User: A tyrosine sits almost at the tip of my target, a B box-type domain-containing protein from Dorcoceras hygrometricum, and a 70-residue minibinder lies against it. How does the interface begin?

Target sequence: MDPLMFPPWLRDCIETRFYDERCEKHARKYKIIYCGTCRGSLVCEICWKDSTEHHGHDYLQVYIASWRTSISIGDISQFCDASNIQLYKINSKKVVYLNPNTKGREEKKDGTPKCLNCQRKLIESHYRFCSIACKVTSVFYVLYT

Starting binder: DEEKKRMLRELKKEILRRLRSVRRRLERGEKVSEEEIDEIAERLAIYVAHMPGDEIDEVYEEARKVKKAQ

Predicted structure:
């Protein structure tokens, strides 16, 4: 296995639409865990802890708010470098967004920090990307005509 | 992880060497195949996924010169 290989399941995760849904078995809990091995839909934390099928699998906990999915910096940092992705605080937790803001606009003002992929404004000059998805796809913008 | 850091340093050197070679050939009017560009892009994407902070700036600057030369 190439130790520099990007996990294929993370690309699948980036392309998945997540919804704010309750667990069928634990109606007071929301589905919040994406299993990198099983892929597909989310499971709740009780189902995750009780399941022997997920033992030892890679996972991400997702936070869904305002039509956007975010992942804690601690979770995503296990699989790729997130230090140059714009950081947000949601409910006192440091997160990065999975995908760019669909309502965001390209920043045309020169001298402002911009995402290297989607050109959206960044809040600080040391960031390079607005989202995980933008980081993994930026090479196409910078190299191809 | 020292081995990973060494591998990333060597990957950076490879990417820069290839980008500079392609840029100079394009600037001389030579044609460069899509296959060669695609190979560099694949290596660049791997590098970028692992690199923190502003470590990607040098390779991106060189890549922009290649894009401009095309």
């Amino acid at each position: 296995m190439d130790p520099l290989m990007f996990p294929p399941w993370l690309r699948d995760c980036i392309e998945t639409r997540f919804y704010d849904e309750r667990c069928e078995k634990h109606a007071r809990k929301y589905k919040i865990i994406y299993c990198g091995t099983c892929r597909g839909s989310l499971v709740c934390e009780i189902c995750w802890k009780d399941s022997t099928e997920h033992h030892g699998h890679d996972y991400l906990q997702v936070y869904i708010a305002s039509w956007r999915t975010s992942i804690s910096i601690g979770d995503i940092s296990q699989f790729c470098d997130a230090s140059n992705i714009q950081l947000y605080k949601i409910n006192s937790k440091k997160v990065v967004y999975l995908n760019p803001n669909t309502k965001g606009r390209e920043e045309k003002k020169d001298g402002t920090p911009k995402c290297l992929n989607c050109q959206r404004k960044l809040i600080e000059s040391h960031y390079r990307f607005c989202s995980i998805a933008c980081k993994v796809t930026s090479v196409f913008y910078v190299l191809y005509t | 992880d020292e081995e990973k850091k060494r591998m990333l340093r060597e990957l950076k050197k490879e990417i820069l060497r290839r980008l500079r070679s392609v840029r100079r050939r394009l600037e001389r009017g030579e044609k460069v195949s899509e296959e060669e560009i695609d190979e560099i892009a694949e290596r660049l994407a791997i590098y970028v996924a692992h690199m923190p902070g502003d470590e990607i700036d040098e390779v991106y600057e060189e890549a922009r010169k290649v894009k401009k030369a095309q």

Reply: That residue, Tyr144, ends a target helix bearing Val139, Val142 and Leu143, which the binder's second and third helices cover. The binder's first helix meets the target's Leu4. Every structure and outcome here is computed, and none is confirmed by experiment.

User: What happens with binder mutations leucine 19 to arginine, leucine 44 to histidine and alanine 49 to proline together?

Reply: Leu19 grazes the target's Leu143, Leu44 rests on its Val139, and Ala49 touches its Phe6 and shares a backbone hydrogen bond with its Asp81. This variant is a far poorer predicted binder, with no reliable placement on the target. Polar groups near a greasy surface may be responsible, but no mutation can be singled out.

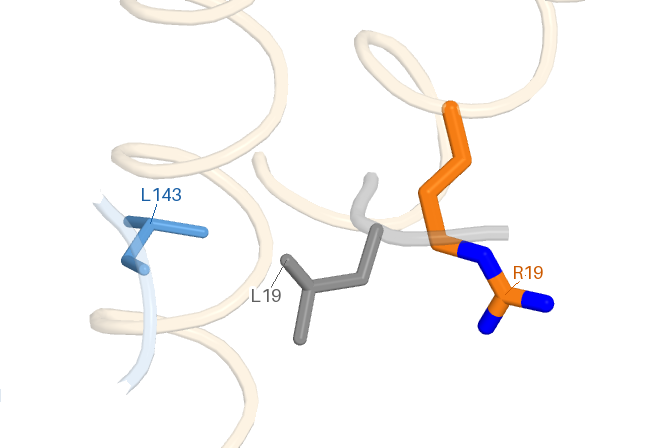
Leucine 19 to arginine near the target's Leu143, overlaid on the earlier pose, with the old side chain gray, the new orange and target residues blue. Only one of the repeated predictions is pictured each time, with dashes for its possible hydrogen bonds; only those that persist from model to model count as bonds in the text.

User: How about aspartate 38 to threonine, alanine 45 to arginine and histidine 50 to glutamate?

Reply: On the target, Asp38 hydrogen-bonds to Tyr144, Ala45 brushes Val139, and His50 lies against Leu4, bonding to its backbone. The result is a poorer predicted binder. Thr38 still bonds to Tyr144, but Glu50 loses the Leu4 bond. Arg45 reaches Phe6, Val136 and Val139 while approaching the target's positive Arg11. Repulsion and the missing bond could both contribute.

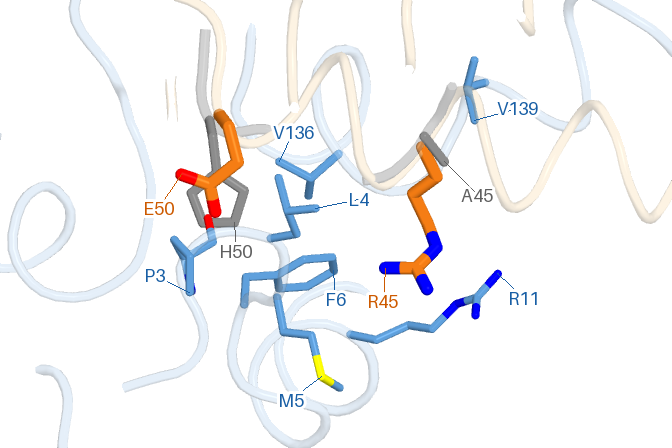
Histidine 50 to glutamate and alanine 45 to arginine, with the target's Leu4, Phe6, Arg11 and Val139.

User: And leucine 11 to valine, tyrosine 60 to glutamate and arginine 64 to threonine?

Reply: Tyr60 covers the target's Leu116, Ser138 and Val142, hydrogen-bonding to the serine. Leu11 only skims the target's Leu4, and Arg64 its Leu116 and Val142. Together they give a poorer predicted binder. Val11 meets Leu4 and Thr64 grazes Val142, but Glu60 keeps only Leu116. Trading a broad ring for a charge on this largely nonpolar patch is a plausible cause.

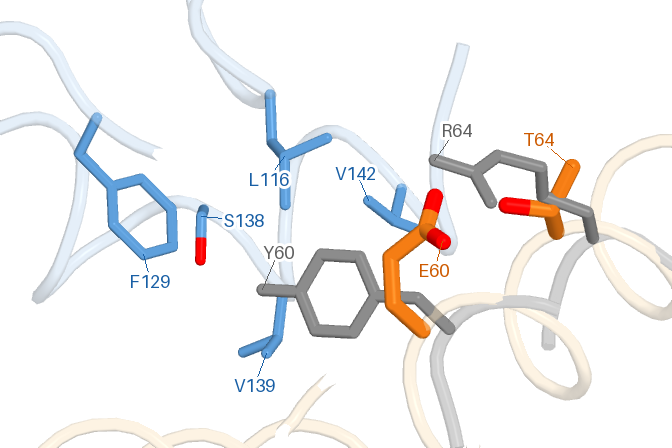
Tyrosine 60 to glutamate and arginine 64 to threonine, with the target's Leu116, Ser138 and Val142.

User: What does glycine 53 to histidine do alone?

Reply: Gly53 starts the third helix, its backbone bonding to the target's Ser83 and Asn84. The variant is a poorer predicted binder. His53 exchanges those partners for the target's His126 and Arg128, and binder Ile56 loses touch with Arg128. Adding a bulky side chain probably shifts this corner.

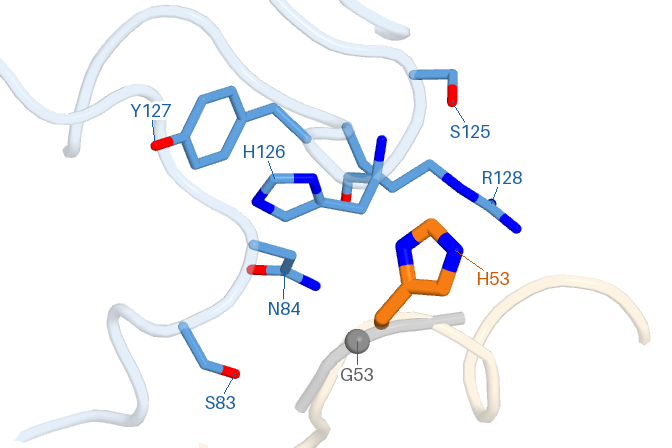
Glycine 53 to histidine, with the target's Ser83, Asn84, His126 and Arg128.

User: What about alanine 41 to phenylalanine?

Reply: Ala41, in the second helix, sits against the target's Tyr144. Phenylalanine makes a poorer predicted binder, and no dependable pose emerges. A spot that fits a methyl group likely lacks room for a ring.

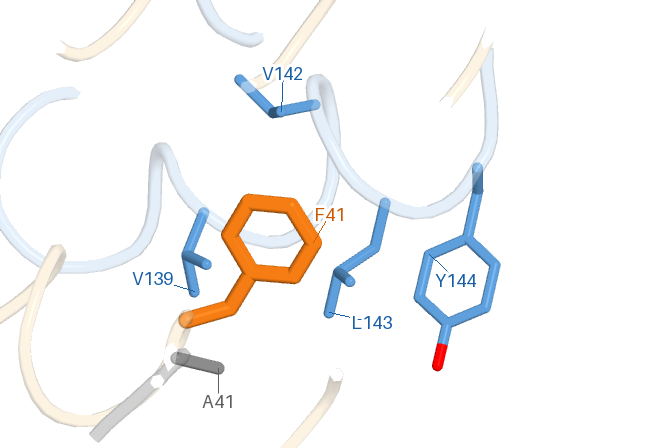
Alanine 41 to phenylalanine, with the target's Leu143 and Tyr144.

User: And leucine 44 to isoleucine?

Reply: Leu44 leans on the target's Val139. The variant is a comparable predicted binder. Ile44 keeps that contact, as suits a similarly sized hydrocarbon, although binder Ala41 and Lys67 lose some contacts. The starting sequence remains the working design.

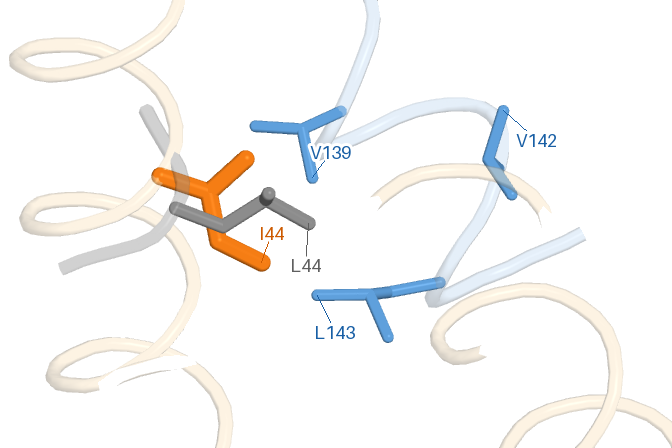
Leucine 44 to isoleucine, with the target's Val139, Val142 and Leu143.

User: How does methionine 51 to arginine fare?

Reply: Met51, in the loop between the second and third helices, bonds through its backbone to the target's Asn84 and Lys135. Arginine yields a poorer predicted binder. It retains only the Asn84 bond, while binder Val48 picks up one to Lys135. Positive charge near that lysine may be unfavorable, though the contacts show no direct repulsion.

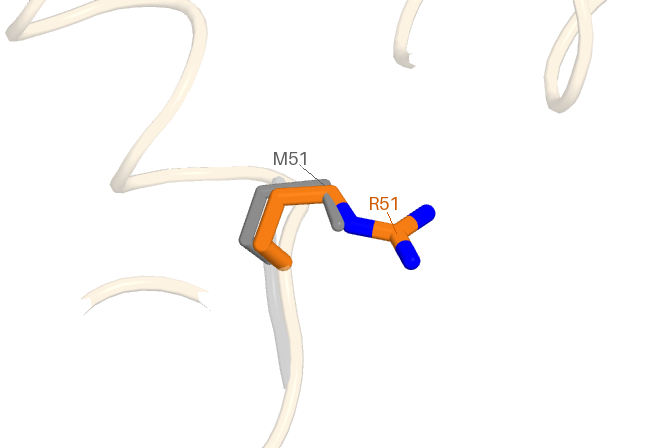
Methionine 51 to arginine, with no target residue close enough to draw.

User: What of methionine 51 to alanine with proline 52 to serine?

Reply: Beside Met51 and its backbone bonds, Pro52 lightly touches the target's Asp81, Ser83 and Asn84. This pair is a far better predicted binder and becomes the working design. Ala51 keeps only the Lys135 bond and Ser52 remains peripheral, so contacts do not explain the gain. Perhaps a less bulky, less constrained loop settles more easily.

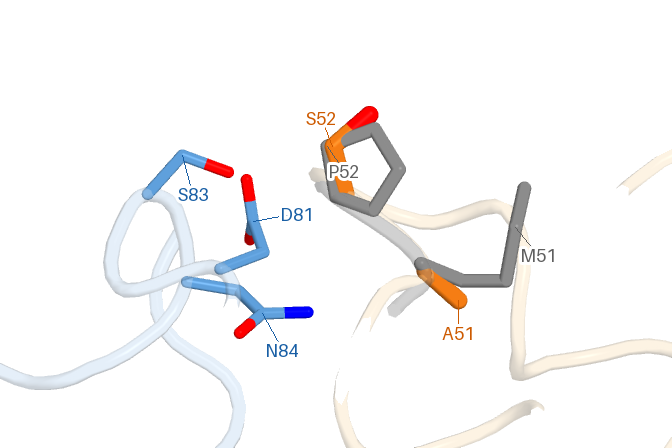
Methionine 51 to alanine and proline 52 to serine, with the target's Asp81, Ser83 and Asn84.

User: From there, what about leucine 11 to proline, isoleucine 40 to arginine and valine 66 to threonine?

Reply: Leu11 skims the target's Leu4, Ile40 skims its Leu143, and Val66 rests on Leu143. The combination is a far poorer predicted binder. Arg40 reaches Leu143, but Pro11 and Thr66 hold no stable contact, and binder Lys4 and Met7 lose contacts with the target's N-terminal stretch. Proline may disrupt the first helix, while the other mutations make Leu143's surroundings more polar.

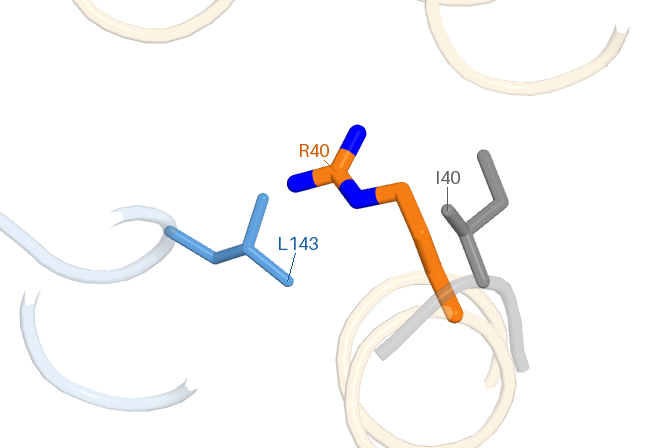
Isoleucine 40 to arginine, with the target's Leu143.

User: And alanine 49 to proline by itself?

Reply: Ala49, late in the second helix, meets the target's Phe6 and the backbone of its Asp81. Proline gives a better predicted binder and joins the working design. It preserves both contacts and adds the target's Val136, so its ring seems to fill a nonpolar niche. That points to the other mutations as the trouble in the first variant.

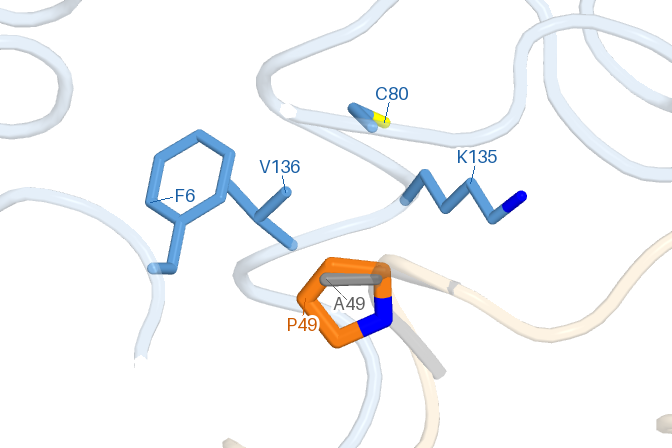
Alanine 49 to proline, with the target's Phe6, Lys135 and Val136.

User: What does isoleucine 40 to alanine change?

Reply: Ile40 now presses on the target's Leu143. The variant is neither a better nor a poorer predicted binder. Ala40 hardly reaches the leucine, but binder Lys67 regains contact with it, possibly compensating.

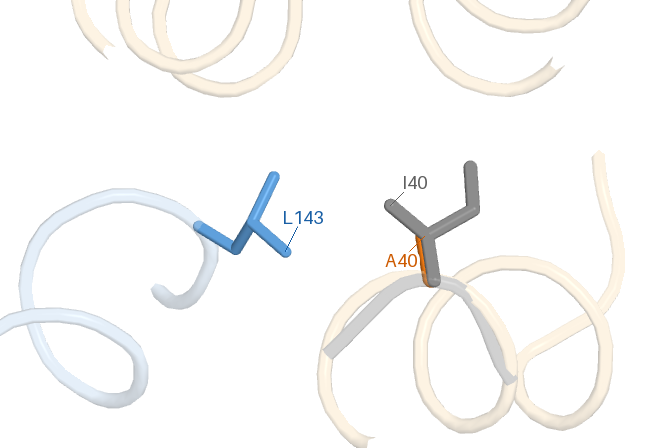
Isoleucine 40 to alanine, with the target's Leu143.

User: And isoleucine 40 to valine?

Reply: This trims one carbon from the side chain touching the target's Leu143. It is an equivalent predicted binder. Val40 holds the contact, suggesting that exact size matters little here.

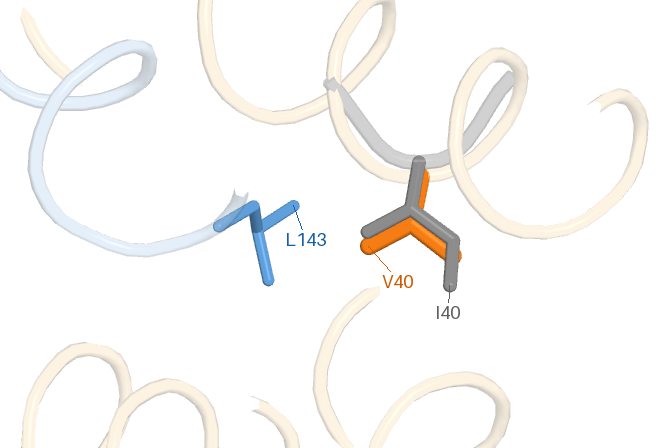
Isoleucine 40 to valine, with the target's Leu143.

User: What if isoleucine 40 to valine comes with histidine 50 to asparagine?

Reply: Ile40 meets the target's Leu143, while His50 touches its Leu4 and bonds to that backbone. This is a similar predicted binder, so the working design stays. All those contacts survive. Asparagine can donate a hydrogen bond as histidine does, which the earlier glutamate ordinarily cannot.

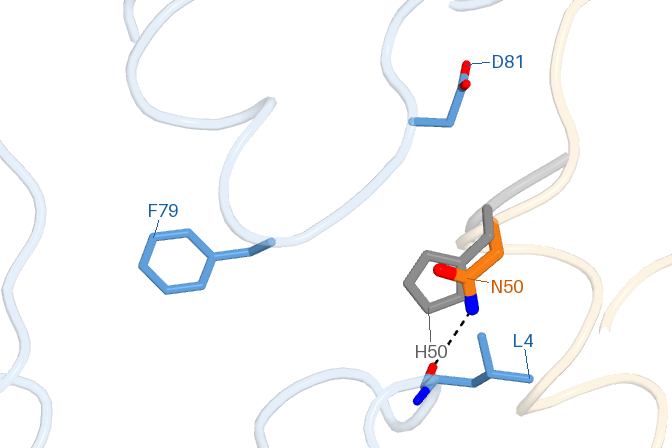
Histidine 50 to asparagine, with the target's Leu4, Phe79 and Asp81.

User: How about alanine 45 to leucine with aspartate 57 to threonine?

Reply: Ala45 just reaches the target's Arg11, and Asp57 forms a salt bridge with its Arg128. The pair makes a poorer predicted binder. Leu45 touches the target's Phe140 and bonds through its backbone to Arg11, while Thr57 offers Arg128 only a hydrogen bond. The lost charge pairing or the added bulk could be responsible.

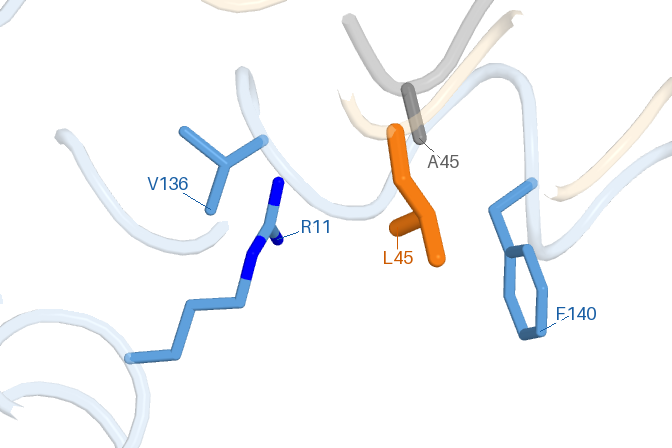
Alanine 45 to leucine, with the target's Arg11, Val136 and Phe140.

User: And lysine 4 to arginine, methionine 7 to arginine and aspartate 54 to glutamate?

Reply: Binder Lys4 and Met7 both lie on the target's Leu4, and Asp54 grazes its Arg128. Here the variant is a better predicted binder, and all three mutations enter the working design. Both arginines stay on Leu4, Arg7 adds a salt bridge to the target's Asp2, and Glu54 has no lasting contact. Arginine's long stem and charged tip suit neighboring greasy and acidic residues, though no mutation is isolated.

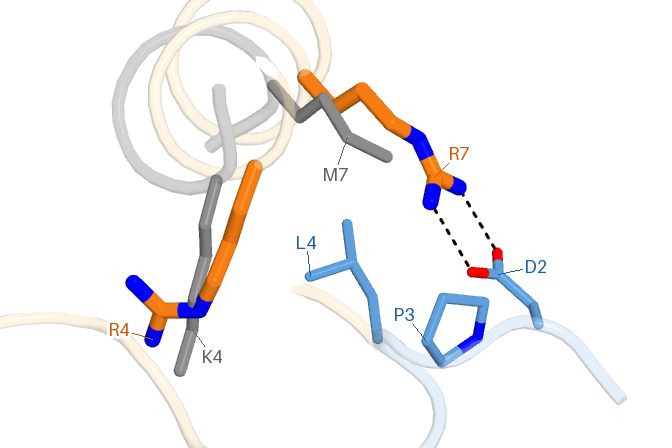
Methionine 7 to arginine and lysine 4 to arginine, with the target's Asp2, Pro3 and Leu4.

User: What about arginine 7 to methionine, leucine 44 to tyrosine and serine 52 to asparagine?

Reply: On the target, Arg7 engages Asp2 and Leu4, Leu44 covers Val139 and Leu143, and Ser52 brushes Asp81 and Asn84. A poorer predicted binder results. Met7 touches Pro3 and Leu4 without the salt bridge, Asn52 stays marginal, and Tyr44 moves to Phe140. Binder Val48 also leaves Val139, so the larger ring may be unsettling the central packing.

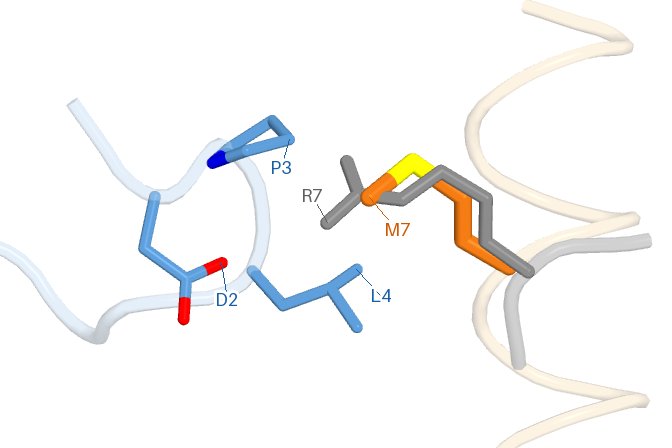
Arginine 7 to methionine, with the target's Asp2, Pro3 and Leu4.

User: And alanine 45 to aspartate?

Reply: Ala45 sits at the fringe of the target's Arg11 and Val139. The variant is about as good a predicted binder as the working design. Asp45 contacts Val139 but forms no salt bridge with Arg11. A short side chain seems tolerated here, even when charged.

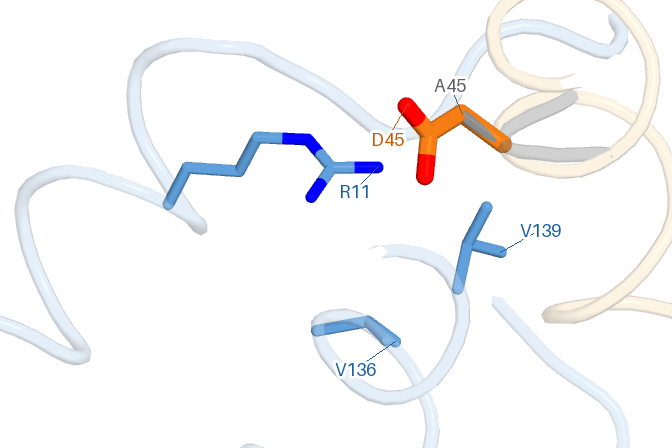
Alanine 45 to aspartate, with the target's Arg11, Val136 and Val139.

User: What happens with arginine 7 to methionine and tyrosine 60 to phenylalanine?

Reply: Arg7 pairs with the target's Asp2 and touches its Leu4. Tyr60 rests on its Ser138 and Val142, hydrogen-bonding to Ser138 and the Val139 backbone. This is an evenly matched predicted binder and is not carried forward. Met7 meets Pro3 and Leu4, while Phe60 spreads over Leu116, Phe129, Ser138 and Val142. Extra nonpolar contact may offset the lost polar bonds, so neither the salt bridge nor the hydroxyl looks essential.

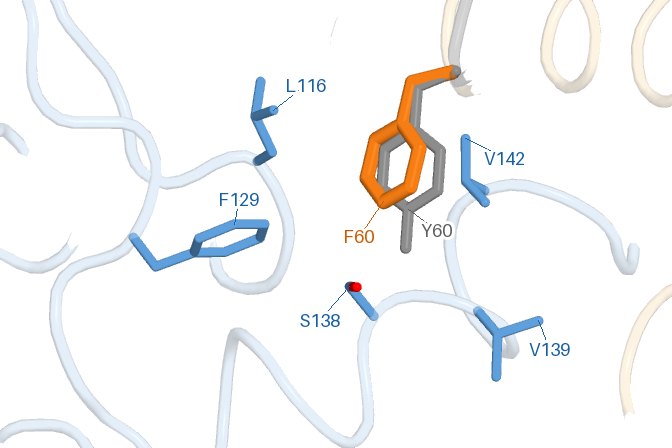
Tyrosine 60 to phenylalanine, with the target's Leu116, Phe129, Ser138 and Val142.

User: Which design is best overall, and what does this target want?

Reply: The working design carrying Arg4, Arg7, Pro49, Ala51, Ser52 and Glu54 leads. It is a far better predicted binder than the start, with a confidently modelled interface.

Final binder: DEERKRRLRELKKEILRRLRSVRRRLERGEKVSEEEIDEIAERLAIYVPHASGEEIDEVYEEARKVKKAQ

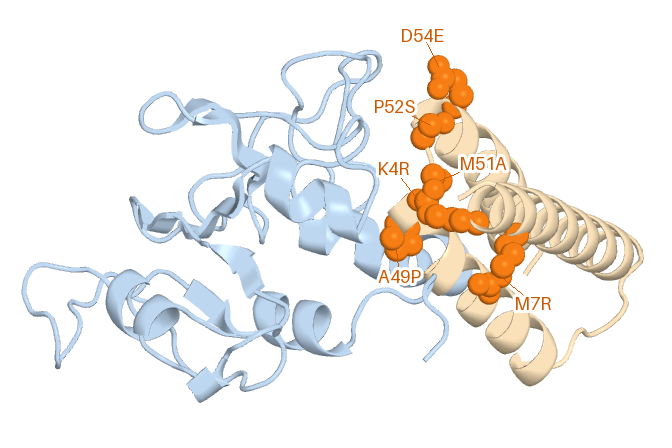
The final complex, with the target pale blue, the binder pale orange and side chains that differ from the start as orange spheres.

The predictions favor close nonpolar packing along the target's last helix: alanine at binder position 41 against Tyr144, leucine or isoleucine at 44 on Val139, and an aromatic ring at 60 over Ser138 and Val142. They favor proline at 49 between the target's Phe6 and Val136, followed by alanine and serine together at 51 and 52.

Around that core, the favored design has long side chains at 4 and 7 on the target's Leu4, a hydrogen-bond donor at 50 for that leucine's backbone, and aspartate at 57 facing its Arg128. Position 40 accepts alanine, valine or isoleucine.

Taken singly, phenylalanine at 41, arginine at 51 and histidine at 53 are predicted to weaken binding. On less certain evidence from combined mutations, the predictions also discourage proline at 11, rings at 44, large side chains at 45 and glutamate at 50 or 60.